# Fitting an antibody to a helical patch on a fatty acid kinase A-like domain

A helical surface that mixes charged, polar and nonpolar side chains poses a chemical problem: a binder must cover the oily parts while compensating every polar group it takes out of water. Here that surface belongs to a fatty acid kinase subunit A-like middle domain-containing protein from the Terrabacteria group, and the binder is an antibody Fv.

Target sequence, possibly a single domain of the protein: MKNRFDTQLLIEGHDLDEDVIHEGILNCAEGDCLLVVGDEDLIKVHYHTDTPWKVLEYAATQGDIHTIIIENMERQANGLHG

Starting antibody: VH: QVQLQESGPGLVKPSETLSLTCTVSGFSVIGESWHWVRQAPGKGLEWLGVITESGKTFYNTPFTSRLTISVDTSKNQFSLKLSSVTAADTAVYYCARGDAGAFDHWGQGTLVTVSS VL: EIVLTQSPDFQSVTPKEKVTITCRASQSVIFLLHWYQQKPDQSPKLLIKHVDELESGIPSRFSGSGSGTDFTLTINSLEAEDAATYYCQQSNARPWTFGQGTKLEIK

In silico complex, binder last:
Amino acid sequence: MKNRFDTQLLIEGHDLDEDVIHEGILNCAEGDCLLVVGDEDLIKVHYHTDTPWKVLEYAATQGDIHTIIIENMERQANGLHG
Amino acid sequence: QVQLQESGPGLVKPSETLSLTCTVSGFSVIGESWHWVRQAPGKGLEWLGVITESGKTFYNTPFTSRLTISVDTSKNQFSLKLSSVTAADTAVYYCARGDAGAFDHWGQGTLVTVSS
Amino acid sequence: EIVLTQSPDFQSVTPKEKVTITCRASQSVIFLLHWYQQKPDQSPKLLIKHVDELESGIPSRFSGSGSGTDFTLTINSLEAEDAATYYCQQSNARPWTFGQGTKLEIK
């Protein structure tokens, strides 16, 4: 399985731009299923990647990151805790 | 393996439109980001713009009014049009694939000379 | 616009020597910095992405380090084939920019 980590987080801030953050995540981490939605104050990110720490490092430059959930989907597919 | 090949006229007259095509083989043009980069003779590299995996375009500031990047999925190609060219647009033009913010595959480059 | 300033502009080097090229960004690019090699009449070749991630097929004598605004490309034991121009590139903010280049020649 590629892009094993289901990576979800919120970015809280001001003057946030969905298109900028979408591009920034693609620039920092290979992956699939990228979803970036929200407004200038709060953006939700969902991404499948093998390098979730890079997503977090980038996102932390954009705002206050919280509600971070990272689950290993390869483990889940094998009946293990993710 | 991914291969990129630029094609188009090597000579363009001032005020006309420079038009180039990048043919992608070994990979689908769909779902990737595609860039144009140029290099004036003896000079460094200059990023021109991108068409993203979602089909959005972003252009470097000096080119916002003159540059168009587009994709032809039926031919597995993407293209560049630069209008109102001058001698300052003389350069080698490269197409490139974006990957995680870097350019991991480049075409061979094609020299375009703007001259009367 | 983020300006990348490389140092030196030019260096004449002896095979087997350690070579260090620096790239300084006018503002932070975090880890979104990449290195390319370009030989005469060739397209650039990606050496390293994200500061220190060596691309497949690139010799292990190439390495990268740094963060934020200060970055280094190191060639630990120079080979004759490494004579080329080297560029850094950032992808933290549009427009994406390159350094001015560092030309390495063999003594």
């Amino acid at each position: 399985m590629k892009n094993r980590f289901d990576t979800q987080l919120l970015i809280e801030g001001h003057d946030l731009d969905e298109d900028v953050i979408h591009e920034g995540i693609l620039n920092c981490a290979e992956g699939d299923c990228l979803l970036v939605v929200g407004d200038e104050d709060l953006i939700k990110v969902h991404y499948h990647t093998d390098t979730p720490w890079k997503v977090l490092e980038y996102a932390a430059t954009q705002g206050d990151i919280h509600t971070i959930i990272i689950e290993n989907m390869e483990r889940q597919a094998n009946g293990l805790h993710g | 393996q991914v291969q990129l090949q630029e094609s188009g006229p090597g000579l363009v007259k001032p005020s006309e439109t420079l038009s180039l095509t990048c043919t992608v083989s070994g990979f689908s043009v769909i779902g990737e980001s595609w860039h144009w980069v140029r290099q004036a003779p003896g000079k460094g590299l200059e990023w021109l713009g991108v068409i993203t995996e979602s089909g959005k375009t972003f252009y470097n500031t000096p080119f916002t009014s003159r540059l168009t990047i587009s994709v032809d999925t039926s031919k597995n190609q993407f293209s560049l049009k630069l209008s109102s060219v001058t001698a300052a647009d003389t350069a080698v033009y490269y197409c490139a694939r974006g990957d995680a913010g870097a350019f991991d595959h480049w075409g061979q480059g094609t020299l375009v000379t703007v001259s009367s | 616009e983020i300006v990348l300033t490389q140092s030196p502009d030019f260096q004449s080097v002896t095979p087997k020597e350690k070579v260090t090229i620096t790239c300084r960004a006018s503002q932070s690019v975090i880890f979104l910095l990449h290195w390319y090699q370009q030989k005469p009449d060739q397209s650039p070749k990606l050496l390293i992405k994200h500061v220190d991630e060596l691309e497949s097929g690139i010799p292990s004598r190439f390495s990268g380090s740094g963060s934020g605004t200060d970055f280094t490309l190191t060639i630990n034991s120079l080979e004759a084939e490494d004579a080329a121009t080297y560029y850094c590139q950032q992808s933290n903010a549009r427009p994406w920019t390159f350094g001015q280049g560092t030309k390495l020649e063999i003594k």

All structures and binding outcomes described here come from computation, not measurement. HC and LC mark the antibody's heavy and light chains, numbered sequentially rather than by an antibody scheme. Each step is compared with the parent sequence, meaning the best design so far.

## Step 1: HC G101L

Q: HC G101, in CDR-H3, forms a backbone-to-backbone hydrogen bond with target N27. What happens when it becomes leucine?

A: Predicted affinity falls sharply, and the complex cannot be modelled reliably. Where backbones approach this closely, there is probably little room for a bulky side chain.

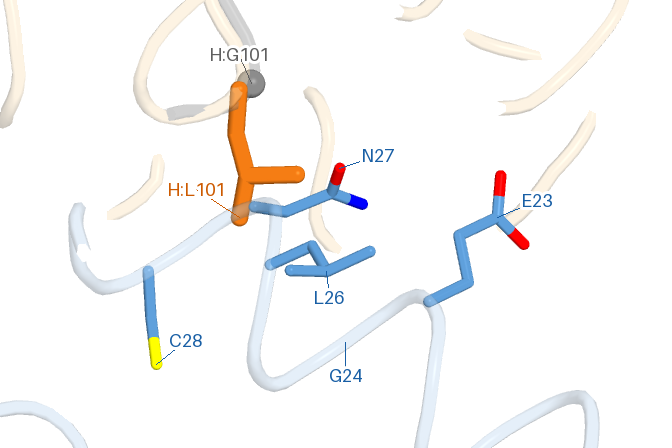
HC G101L laid onto the parent's pose near target L26, N27 and C28, with the old side chain gray, the new one orange and target residues blue. Each close-up shows one of several predicted models, with close polar atoms joined by dashes; the discussion ignores those that don't recur across predictions.

## Step 2: LC K49E

Q: The framework residue LC K49 forms a salt bridge with target E30. What does reversing its charge do?

A: The substitution is expected to hurt. No dependable structure emerges, but glutamate would plausibly turn attraction to target E30 into repulsion. Lysine stays.

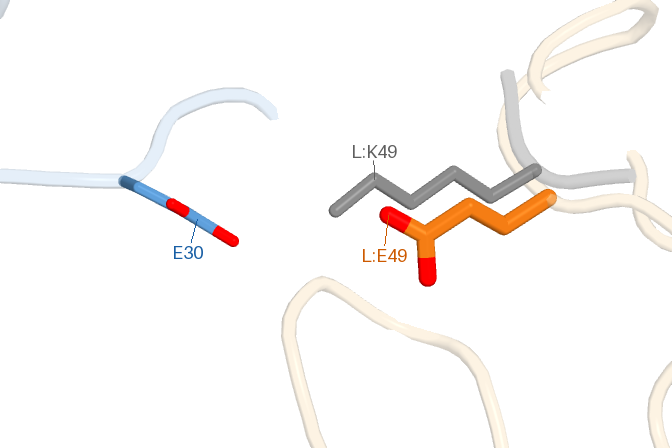
LC K49E beside target E30.

## Step 3: HC G101Q

Q: How does polar, flexible glutamine fare in place of HC G101, whose backbone bonds to target N27?

A: The variant is expected to be a much weaker binder, and its placement is uncertain. Since leucine and glutamine fare alike, size or the loss of glycine's backbone freedom seems to matter more than polarity.

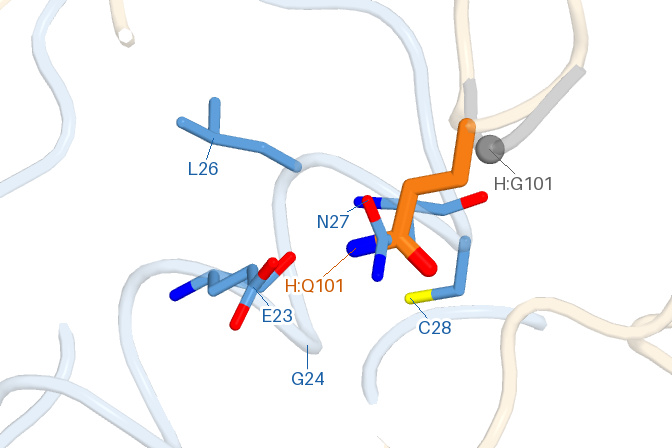
HC G101Q laid onto the parent's pose near target E23, L26 and N27.

## Step 4: HC A100S/LC F31Y

Q: HC A100 grazes target L26, N27 and E30, while LC F31, in CDR-L1, rests against target C28, K54 and E57. What if each gains a hydroxyl, becoming serine and tyrosine?

A: Predicted affinity is lower, with no clear binding geometry. Burying a hydroxyl without a partner is costly, which may apply here, but either substitution could be responsible.

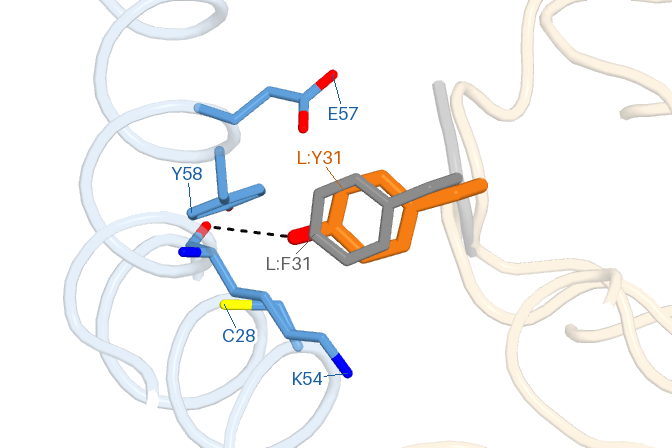
LC F31Y with target C28, K54, E57 and Y58.

## Step 5: LC F31D

Q: The ring of LC F31 lies against target C28, K54 and E57. What follows from putting aspartate there?

A: Predicted affinity drops steeply. The new contacts are unknown, but a short carboxylate would give up the ring's packing and might be repelled by target E57, despite the nearby lysine.

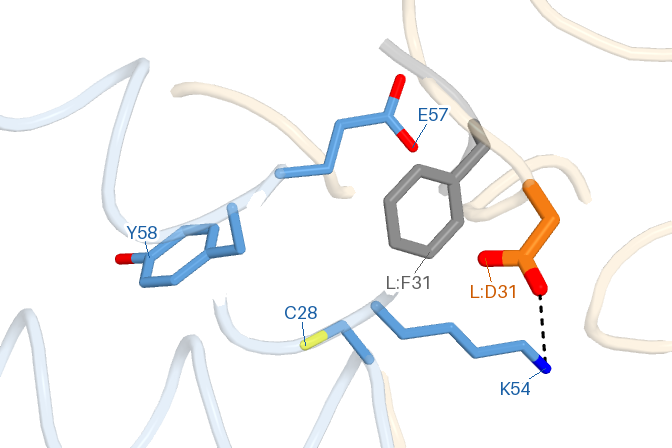
LC F31D near target C28, K54, E57 and Y58.

## Step 6: LC L32Y

Q: LC L32, also in CDR-L1, touches target C28. How does tyrosine compare?

A: It is expected to hurt badly, and the antibody has no well-defined position on the target. A space that accommodates leucine may be too tight for a long, rigid ring.

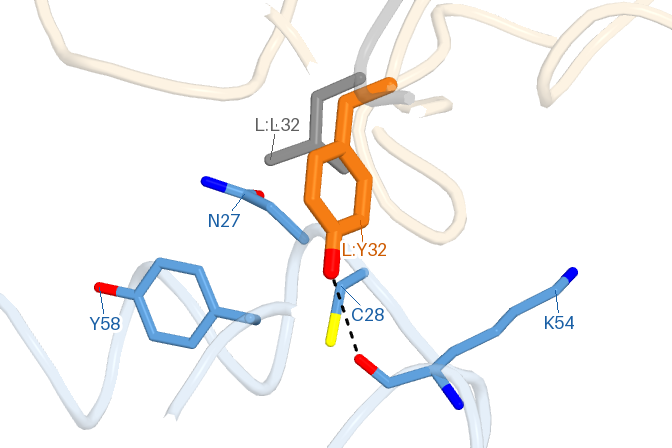
LC L32Y with target N27, C28, K54 and Y58.

## Step 7: HC G101A/LC L32I

Q: HC G101 bonds to the backbone of target N27, and LC L32 contacts target C28. What do alanine and isoleucine do in their places?

A: Predicted affinity falls, and no trustworthy complex is obtained. The added methyl or the shifted branch could disturb a close fit, though their effects cannot be separated.

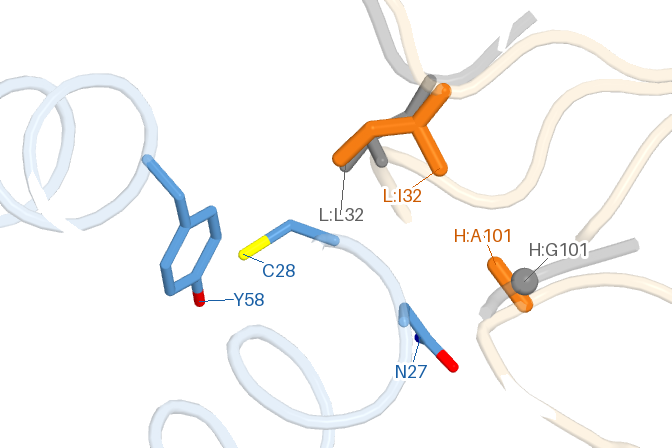
HC G101A/LC L32I near target N27, C28 and Y58.

## Step 8: LC F31W

Q: LC F31 covers parts of target C28, K54 and E57. What is the effect of tryptophan's larger ring system?

A: This variant is expected to be a weaker binder. Its contacts are unresolved, but the loss is milder than with aspartate, suggesting that an oversized aromatic preserves some packing.

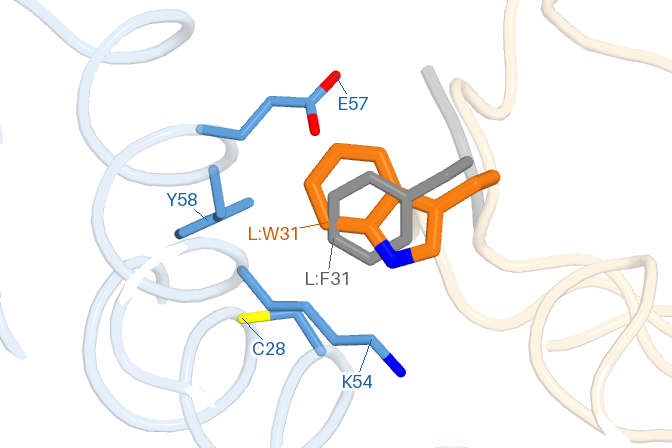
LC F31W beside target C28, K54, E57 and Y58.

## Step 9: LC F31L

Q: Leucine is hydrophobic without being aromatic. How does it fare replacing LC F31 against target C28, K54 and E57?

A: Predicted affinity is far lower, again without a reliable structure. Hydrophobicity alone appears insufficient, and a flat ring probably suits this surface. The starting antibody remains the parent sequence.

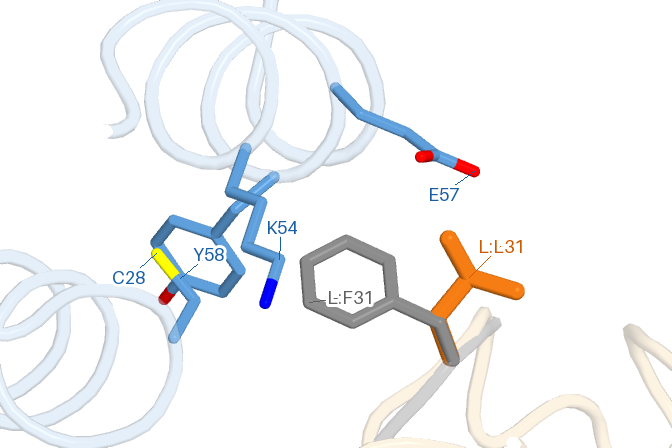
LC F31L laid onto the parent's pose by target C28, K54, E57 and Y58.

## Step 10: LC N92Y

Q: LC N92, in CDR-L3, makes glancing contact with target Y58. What happens with tyrosine here?

A: Predicted affinity rises sharply, and LC N92Y enters the parent sequence. The tyrosine lies against target Y58 and T61 and hydrogen-bonds to the latter, so the gain likely comes from covering surface that asparagine scarcely reaches. Elsewhere, LC L32 now touches target N27, the bond from HC G101 to that residue rearranges, and HC E53 loses contact with target L26.

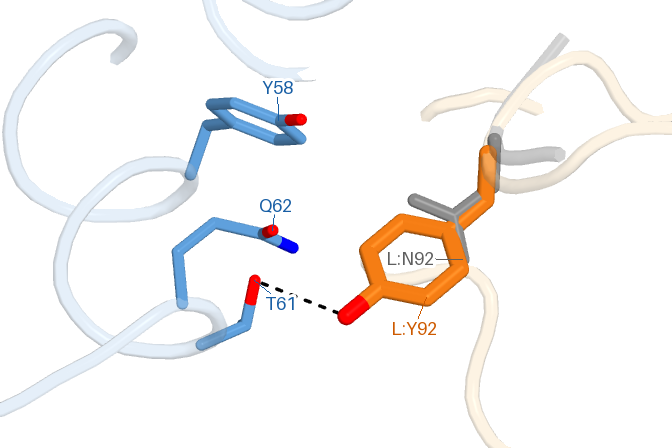
LC N92Y with target Y58, T61 and Q62.

## Step 11: LC I30Y

Q: LC I30, in CDR-L1, sits against target E57 and Y58. What does tyrosine do at this position?

A: The result is expected to be a far weaker binder, so isoleucine stays. The bound arrangement is uncertain, but the ring may crowd the target helix, which LC Y92 also contacts.

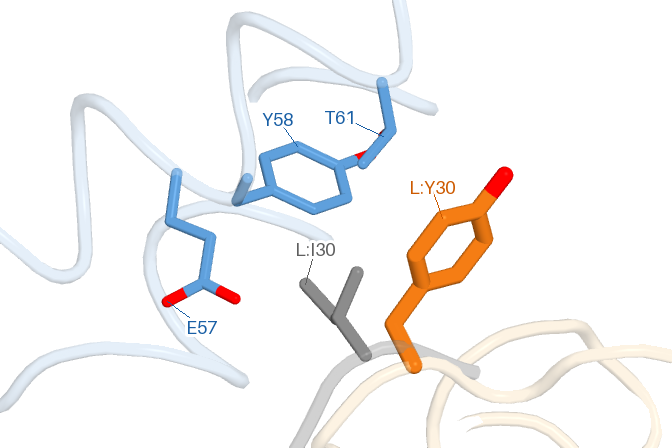
LC I30Y near target E57, Y58 and T61.

## Step 12: HC S54R

Q: HC S54, in CDR-H2, has no lasting contact with the target. What comes of changing it to arginine?

A: The substitution is expected to help and is carried forward. Arginine forms a salt bridge with target D19 and leans on target H22, probably supplying reach and charge that serine lacks. HC E53 regains its contact with target L26, while the hydrogen bond between HC G101 and target N27 drops out of this model.

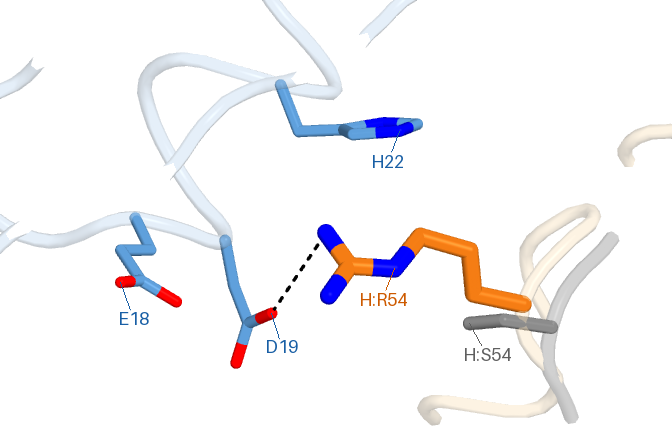
HC S54R with target E18, D19 and H22.

## Step 13: LC Y92L/R94F

Q: LC Y92 contacts target Y58 and T61, with a hydrogen bond to the threonine, and LC R94 forms a salt bridge with target E23. What if they become leucine and phenylalanine?

A: Predicted affinity is higher, and both substitutions join the parent sequence. LC L92 still covers target Y58 and T61, suggesting that the hydrogen bond is dispensable, while LC F94 only brushes target E23.

HC T52 now meets target E23 and HC F58 meets target D19, although HC E53 comes near the like charge of target E23. LC L32 and LC S91 lose their interactions with target N27, and LC H50 loses its hydrogen bond to target K54. These mixed changes do not clearly explain the gain, and neither substitution can be credited alone.

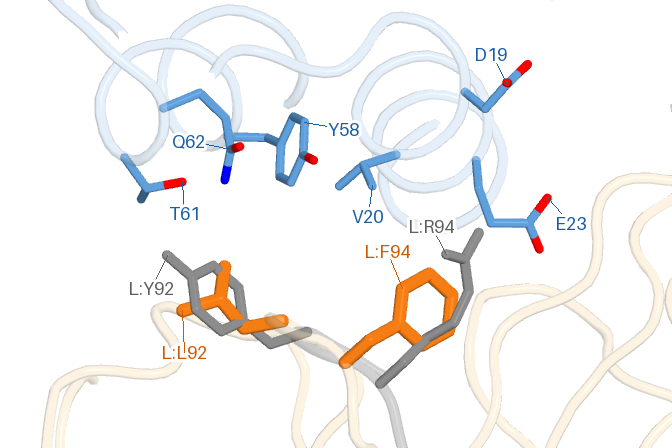
LC Y92L/R94F with target D19, E23, Y58 and T61.

## Step 14: HC G101S

Q: In the current parent sequence, the backbone of HC G101 again hydrogen-bonds to target N27. How does serine compare?

A: Predicted affinity falls, so glycine is retained. Serine keeps the bond and adds packing against target N27, so the contacts do not account for the loss. As with the other replacements here, the loop may need glycine's flexibility or minimal size.

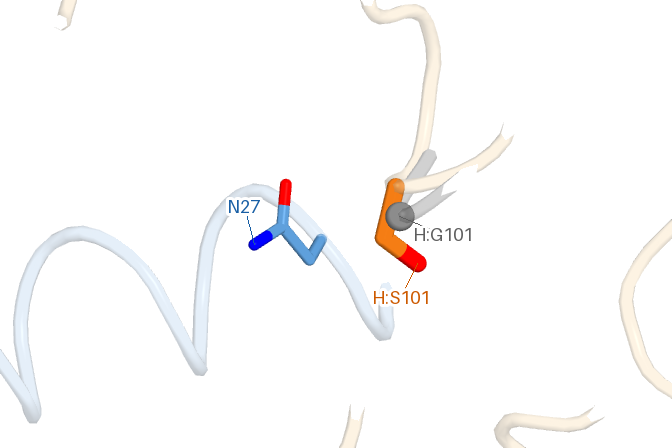
HC G101S beside target N27.

## Step 15: LC F31L/L32G

Q: LC F31 contacts target C28, K54 and E57, and LC L32 shares the contact with that cysteine. What results from leucine and glycine, respectively?

A: The pair is expected to hurt greatly. Neither new residue holds a stable contact, and LC I30, H50 and L92 lose their packing against target Y58, C28 and T61, respectively. The original pair may support the surrounding interface. LC F31L alone is already very unfavorable in step 9, so glycine's share is unclear.

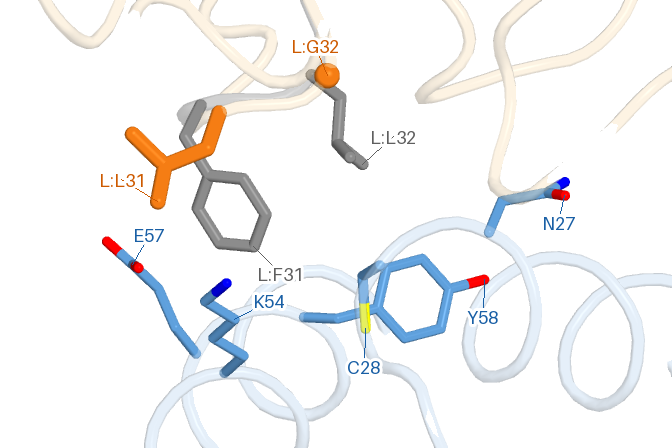
LC F31L/L32G near target C28, K54, E57 and Y58.

## Step 16: HC E53S/R54Y

Q: HC E53 touches target L26 and lies near the like-charged target E23, while HC R54 pairs with target D19 and contacts target H22. What do serine and tyrosine do here?

A: Predicted affinity is lower, and the parent sequence stands. Serine hardly reaches target L26. Tyrosine lies against target D19 and H22 and bonds to the aspartate's backbone. Losing the salt bridge, the leucine contact or both may outweigh any relief from repulsion.

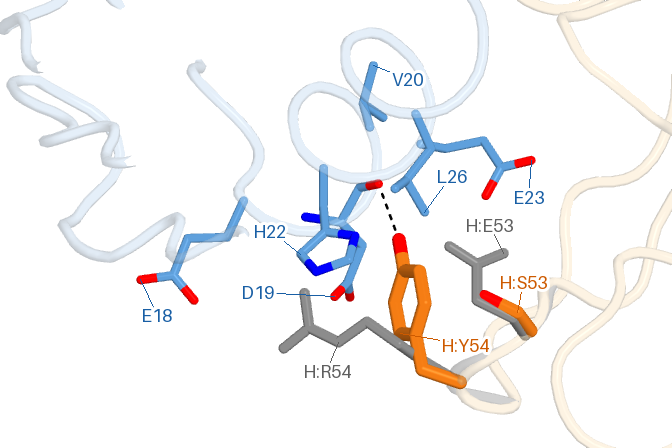
HC E53S/R54Y with target D19, H22, E23 and L26.

## Step 17: HC T52K/LC F31V

Q: HC T52 rests on target E23, and LC F31 on target C28, K54 and E57. What happens when they become lysine and valine?

A: Predicted affinity falls a long way, leaving no credible model of the complex. Removing the ring is a plausible cause, given the other LC F31 variants, but the lysine may also contribute.

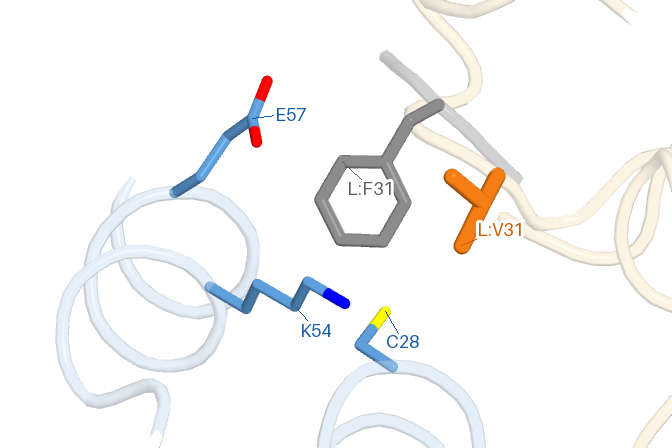
LC F31V beside target C28, K54 and E57.

## Step 18: LC H50Y

Q: LC H50, in CDR-L2, hydrogen-bonds to the backbone of target N27 and touches target C28. How does tyrosine fare?

A: Predicted affinity is essentially unchanged, and histidine stays. Tyrosine preserves those interactions and adds a bond to the backbone of target C28. That bond may merely repay the cost of displacing water.

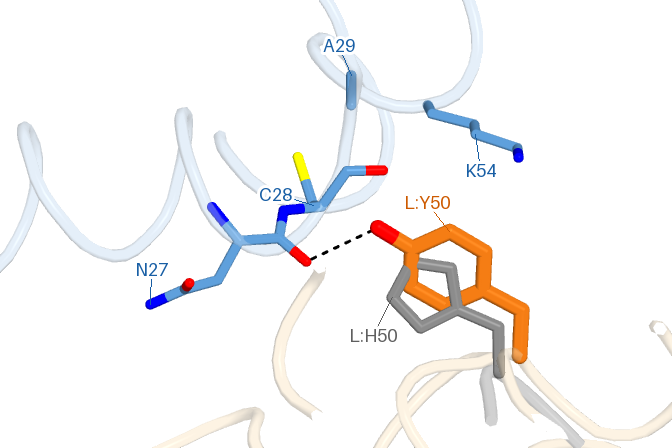
LC H50Y with target N27, C28, A29 and K54.

## The best design and what this target wants

The top-ranked design is that of step 13. It differs from the start by HC S54R and LC N92L/R94F, is expected to be a much stronger binder, and has a confidently modelled interface.

Its sequence: VH: QVQLQESGPGLVKPSETLSLTCTVSGFSVIGESWHWVRQAPGKGLEWLGVITERGKTFYNTPFTSRLTISVDTSKNQFSLKLSSVTAADTAVYYCARGDAGAFDHWGQGTLVTVSS VL: EIVLTQSPDFQSVTPKEKVTITCRASQSVIFLLHWYQQKPDQSPKLLIKHVDELESGIPSRFSGSGSGTDFTLTINSLEAEDAATYYCQQSLAFPWTFGQGTKLEIK

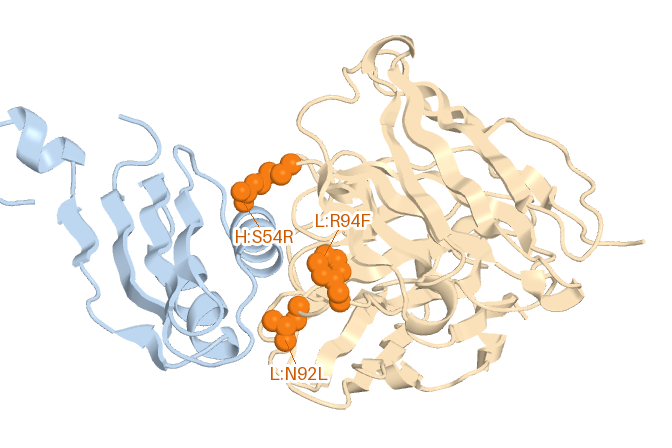
The whole final complex, with the target pale blue, the antibody pale orange and side chains that differ from the start as orange spheres.

The predictions favor a close fit around target N27 and C28: glycine at HC 101, phenylalanine at LC 31 and leucine at LC 32. Histidine and tyrosine serve about equally at LC 50. LC W96 against target N27 and the salt bridge from LC E53 to target K54 also belong to this region, though neither is varied.

On one flank, the predictions favor covering target Y58 and T61 with leucine or tyrosine at LC 92, alongside isoleucine at LC 30. On the other, they favor long, positive side chains near target D19, supplied by HC R54 and the unvaried HC K56. Phenylalanine at LC 94 is supported only in combination with LC L92.

The changes to avoid, by these predictions, are adding a side chain at HC 101, removing or enlarging the ring at LC 31, placing tyrosine at LC 30 or LC 32, and putting a negative charge at LC 49. Extra contacts alone do not guarantee higher predicted affinity: the favored designs keep the central fit and make their changes around it.